# Side-chain replacements in a minibinder against YhcN/YlaJ

Target, the sporulation lipoprotein YhcN/YlaJ from Bacillaceae: MFKKTLAIILITLLTACTAYEDEQGKAFMLQSSAGKEQAESDRVKEELLKMDEVVSVRGIQHEEDMIMALHIKQKDRFHLKKVRKKAFDSVKALYPNATIHISTDKKIYKELAKAEEAIKTDHLAKSEVKKQLKRIEEHLKE

Starting binder, 73 residues: SELEAALEQLLQQSQNLSRRLIIIFLLGRLRRRRGRQQGQADPDYDGEEAREPEANANFDEEVRRFIARARAQ

The target site combines strands bearing His62, Asp65 and His101 with helices bearing Arg84, Ile108 and Ile119. The binder meets it with helix 2, helix 3 and the acidic loop between them.

All structures and binding outcomes here are computed predictions, not measurements. Each variant is made from the baseline, the best design so far, and compared with it.

## 1. Phe66Arg

What does Phe66Arg do in binder helix 3?

Prediction: The effect is strongly negative. Phe66 rests against target Asp65. Arginine could in principle pair with that acid, but the variant has no reliably modelled binding position, suggesting that the ring's packing matters.

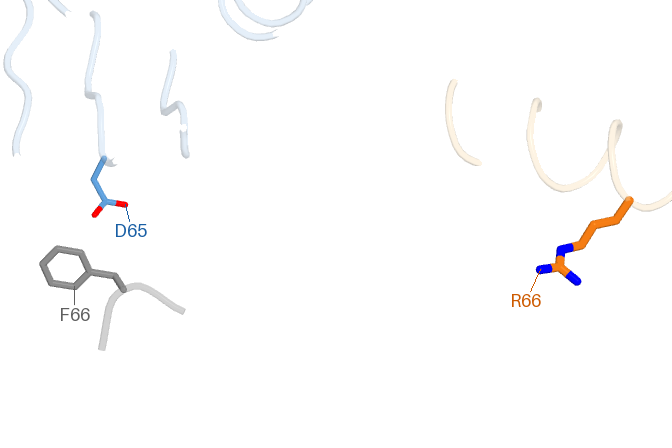
Phe66Arg overlaid on the baseline near target Asp65, with the old side chain gray, the new orange and target residues blue. Each close-up shows one of several predicted models, with close polar atoms joined by dashes; a bond that most other predictions lack is treated as absent in the text.

## 2. Arg32Thr

How does Arg32Thr fare in binder helix 2?

Prediction: It is highly deleterious. Arg32 only grazes target Ile108 and Glu111, yet with threonine the binder's placement becomes uncertain. Such light contacts do not explain the loss.

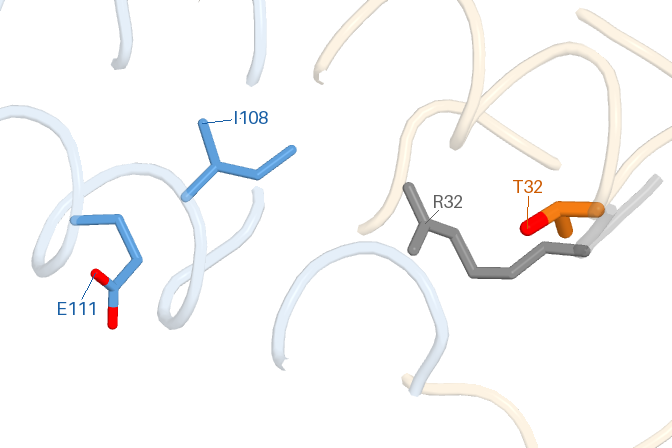
Arg32Thr beside target Ile108 and Glu111.

## 3. Arg29Leu

What follows from Arg29Leu, a turn earlier in that helix?

Prediction: Modelled binding is greatly reduced. Arg29 just brushes target His101, and the leucine variant cannot be placed confidently. Arginine's length or polarity may matter in ways this contact does not reveal.

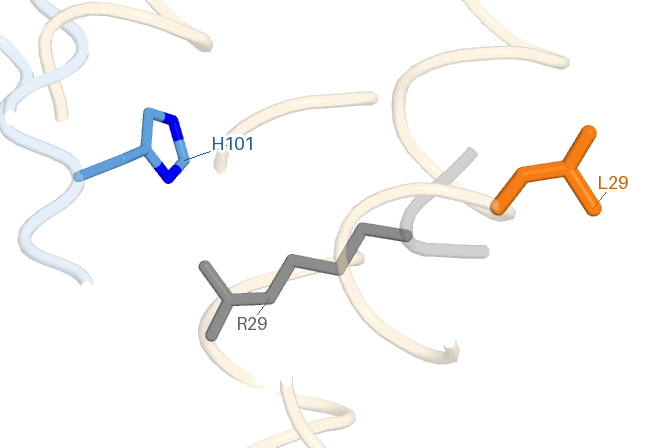
Arg29Leu overlaid on the baseline near target His101.

## 4. Glu62His

What is the effect of Glu62His in binder helix 3?

Prediction: It is expected to destabilize the complex severely. Glu62 lies against target Thr99 and His101, while histidine yields no dependable arrangement. The contacts leave the cause open.

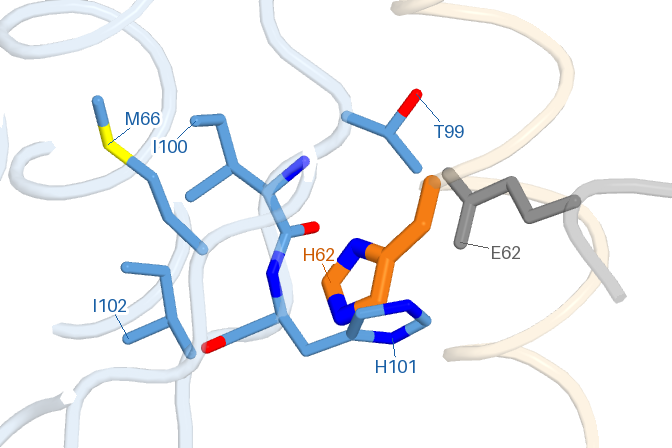
Glu62His overlaid on the baseline near target Met66, Thr99 and His101.

## 5. Phe59Ile

How does Phe59Ile, in binder helix 3, compare?

Prediction: The variant is a poorer predicted binder. Phe59 packs against target His101, whereas isoleucine keeps no lasting target contact. The aromatic ring probably supplies the reach and flat face needed to meet histidine.

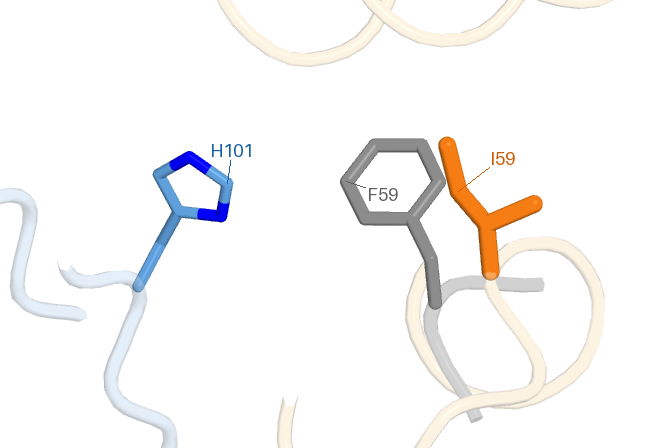
Phe59Ile beside target His101.

## 6. Arg69His

What happens with Arg69His, late in binder helix 3?

Prediction: The effect is sharply negative. Arg69 forms salt bridges with target Glu64 and Asp65; with histidine, no convincing complex emerges. A shorter, mostly uncharged side chain likely cannot serve this acidic pair.

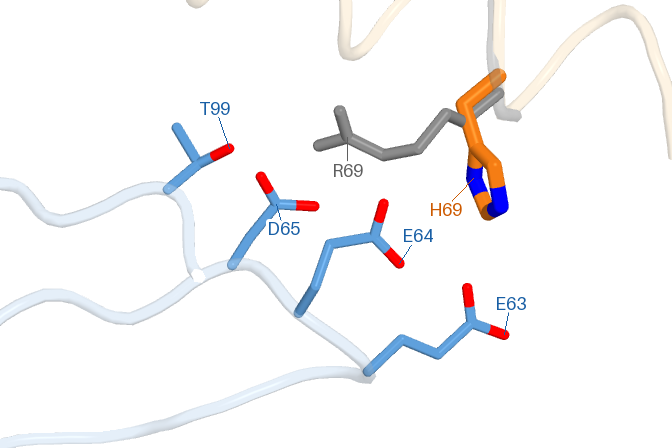
Arg69His overlaid on the baseline near target Glu64 and Asp65.

## 7. Phe25Ile

What does Phe25Ile do in binder helix 2?

Prediction: Computed binding is greatly improved. Phe25 contacts target Ile67 and Ile108; isoleucine keeps Ile67 and trades Ile108 for Glu111 and Leu112. Binder Arg29 now meets target Ile108, while binder Ser18 and Glu49 gain hydrogen bonds to target Glu37 and Thr104, respectively. The smaller hydrophobic group may let the helix seat better. This variant becomes the baseline.

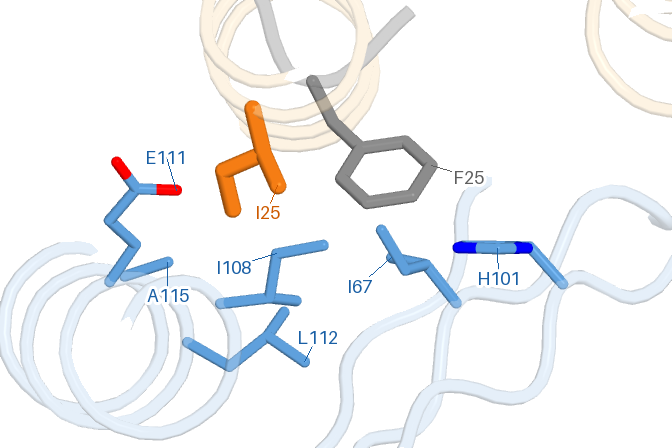
Phe25Ile among target Ile67, Ile108, Glu111 and Leu112.

## 8. Arg32Lys

How does binder helix 2 respond to Arg32Lys?

Prediction: The replacement is deleterious. In this baseline, Arg32 lies against target Lys107 and forms a salt bridge with Glu111. Lysine holds neither contact despite its matching charge, so arginine's reach and broad guanidinium group appear important.

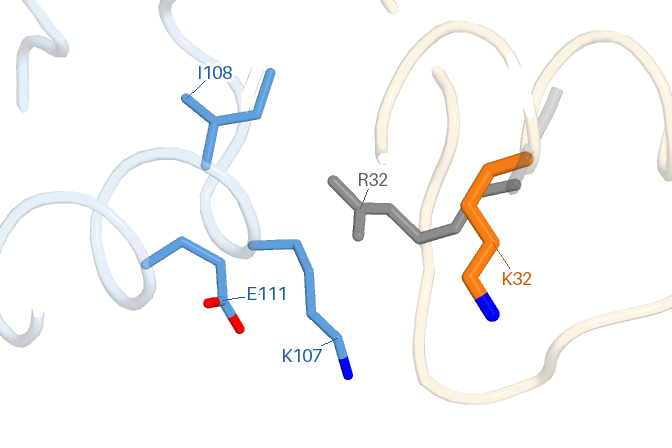
Arg32Lys beside target Lys107, Ile108 and Glu111.

## 9. Glu52Asp

What comes of Glu52Asp in the binder's loop?

Prediction: It is expected to stabilize the complex. Glu52 scarcely meets target Lys81 and Arg84, but aspartate forms salt bridges with both. Binder Glu48 also gains a bridge to target Arg84, although binder Glu62 loses target His101. The shorter acid seems to position its charge better, and it joins Ile25 in the baseline.

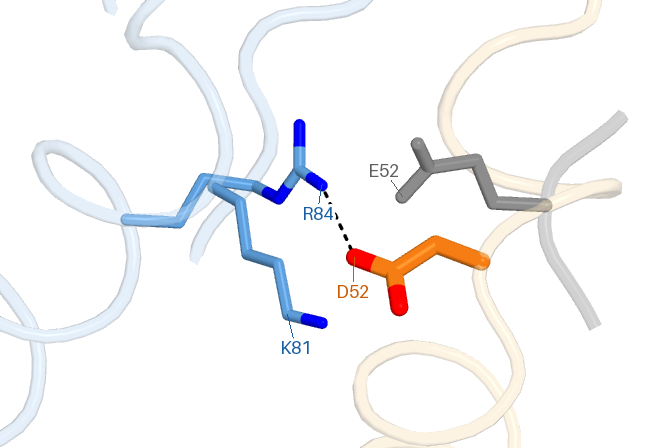
Glu52Asp beside target Lys81 and Arg84.

## 10. Arg65His

How does Arg65His fare in binder helix 3?

Prediction: This is a far poorer predicted binder. Arg65 leans on target Thr99, near the like charge of Lys92. Histidine should ease that repulsion, yet the binder's position becomes unreliable. Arginine's packing may outweigh the cost of its charge.

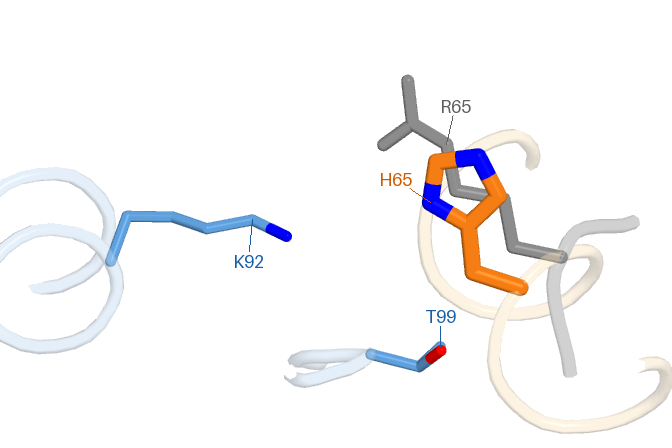
Arg65His overlaid on the baseline near target Lys92 and Thr99.

## 11. Asp52Leu

What does Asp52Leu do in the binder's loop?

Prediction: Modelled binding is reduced. Leucine still touches target Lys81 but loses the salt bridges to Lys81 and Arg84, and binder Glu48 loses its bridge too. Packing alone apparently cannot replace charge at this basic patch.

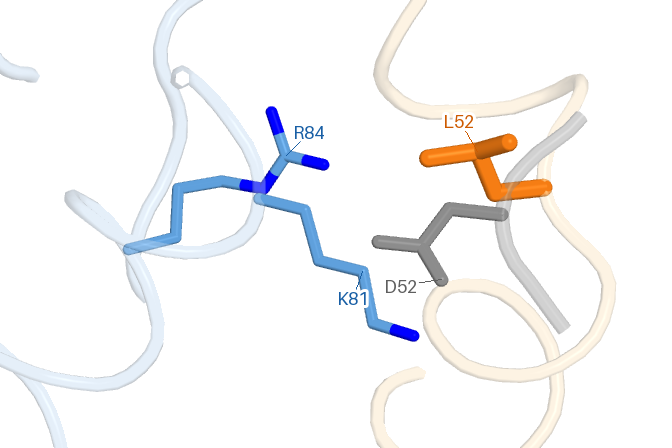
Asp52Leu beside target Lys81 and Arg84.

## 12. Leu17Ile

What follows from Leu17Ile at the start of binder helix 2?

Prediction: The effect is about neutral. The side chain keeps target Asp122 and exchanges Ile119 for Ala118, plausibly an even trade of nonpolar contact. The baseline retains leucine.

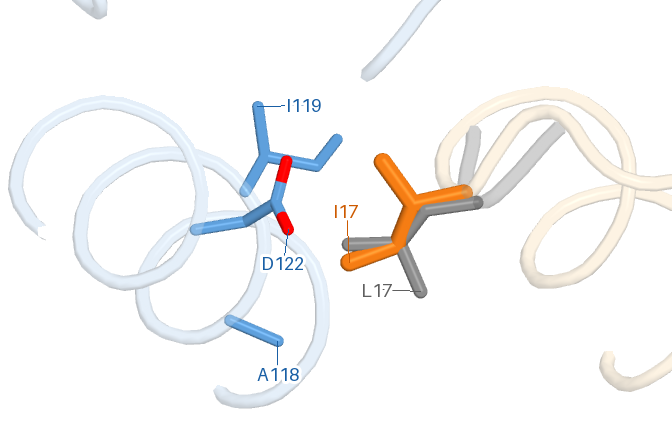
Leu17Ile beside target Ala118, Ile119 and Asp122.

## 13. Glu49Asp

How does the binder's loop respond to Glu49Asp?

Prediction: The effect is negative. Glu49 forms a salt bridge with target Arg84 and hydrogen bonds with Ser103, Thr104 and the Asp105 backbone. Aspartate sustains none of these, presumably falling short, and binder Arg32 switches its bridge from target Glu111 to Asp105.

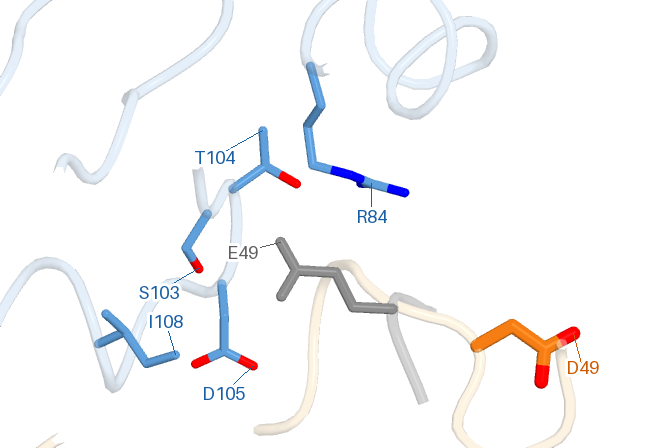
Glu49Asp among target Arg84, Ser103, Thr104 and Asp105.

## 14. Ile22Thr

What happens with Ile22Thr in binder helix 2?

Prediction: It is computed to destabilize the complex greatly. Ile22 covers target Ile60, Gln61, His62 and Asp65, whereas threonine meets only Ile67. Binder Glu62 and Arg69 also lose hydrogen bonds to the target backbone. Threonine is probably too small and polar for this strand surface.

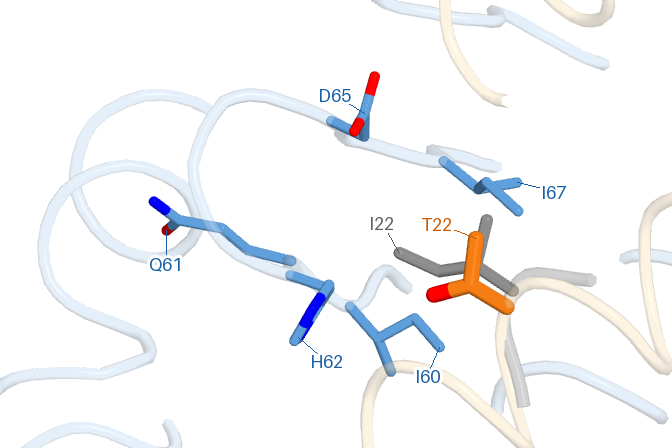
Ile22Thr among target Ile60, Gln61, His62, Asp65 and Ile67.

## 15. Glu62Phe

What is the effect of Glu62Phe in binder helix 3?

Prediction: The replacement is beneficial. Glu62 touches target Phe88 and Thr99 and hydrogen-bonds to the Ile100 backbone. Phenylalanine instead spreads across target Met66, Thr99, Ile100 and His101. Broad nonpolar packing seems to repay the lost bond, something the smaller, more polar histidine may not have offered in the starting design. Phe62 enters the baseline.

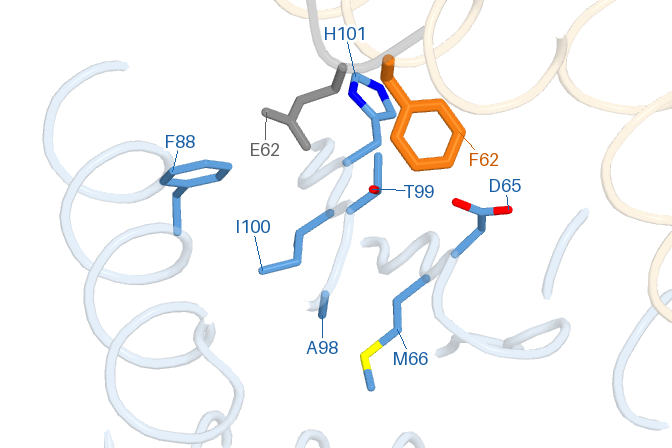
Glu62Phe among target Met66, Phe88, Thr99, Ile100 and His101.

## 16. Arg19Met

How does Arg19Met, in binder helix 2, compare?

Prediction: Modelled binding is essentially unchanged. Methionine keeps arginine's packing against target His62 but loses its hydrogen bond. Binder Ser18 shifts its own hydrogen bond from target Gln38 to His62, perhaps compensating. Arginine stays in the baseline.

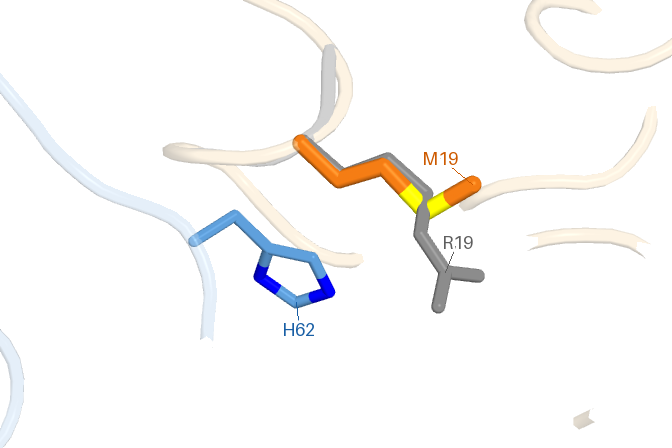
Arg19Met beside target His62.

## What the target wants

The best design carries Phe25Ile, Glu52Asp and Glu62Phe. It is a far better predicted binder than the start, with a confidently modelled interface.

Its sequence: SELEAALEQLLQQSQNLSRRLIIIILLGRLRRRRGRQQGQADPDYDGEEARDPEANANFDEFVRRFIARARAQ

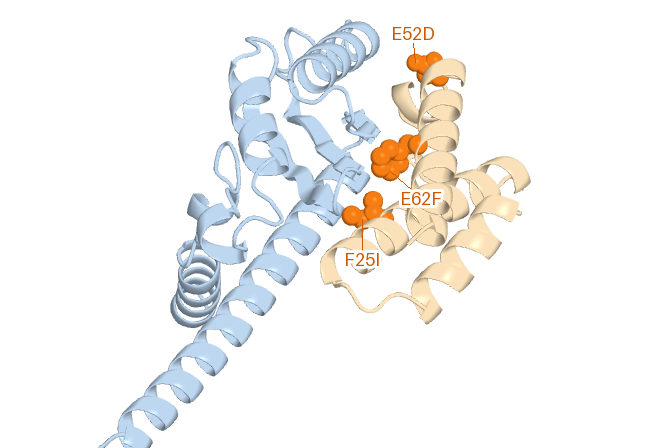
The whole final complex, with the target pale blue, the binder pale orange and the side chains that differ from the start as orange spheres.

On binder helix 2, the predictions favor aliphatic side chains: Ile22 against the target's strand, Ile25 against its helix, and leucine or isoleucine at 17. Arginine is preferred at 29 and 32, while 19 also accepts methionine.

In the binder's loop, they favor acids of particular lengths facing target Arg84: glutamate at 49 and aspartate at 52. On binder helix 3, they favor phenylalanine at 59, 62 and 66 over the target's strands, with arginine at 65 and 69, the latter pairing with target Glu64 and Asp65.

The predictions argue against histidine at binder positions 62, 65 and 69, threonine at 22, phenylalanine at 25 and leucine at 52. Even conservative replacements that keep the charge, such as Arg32Lys and Glu49Asp, are disfavored where the contacts seem to depend on reach.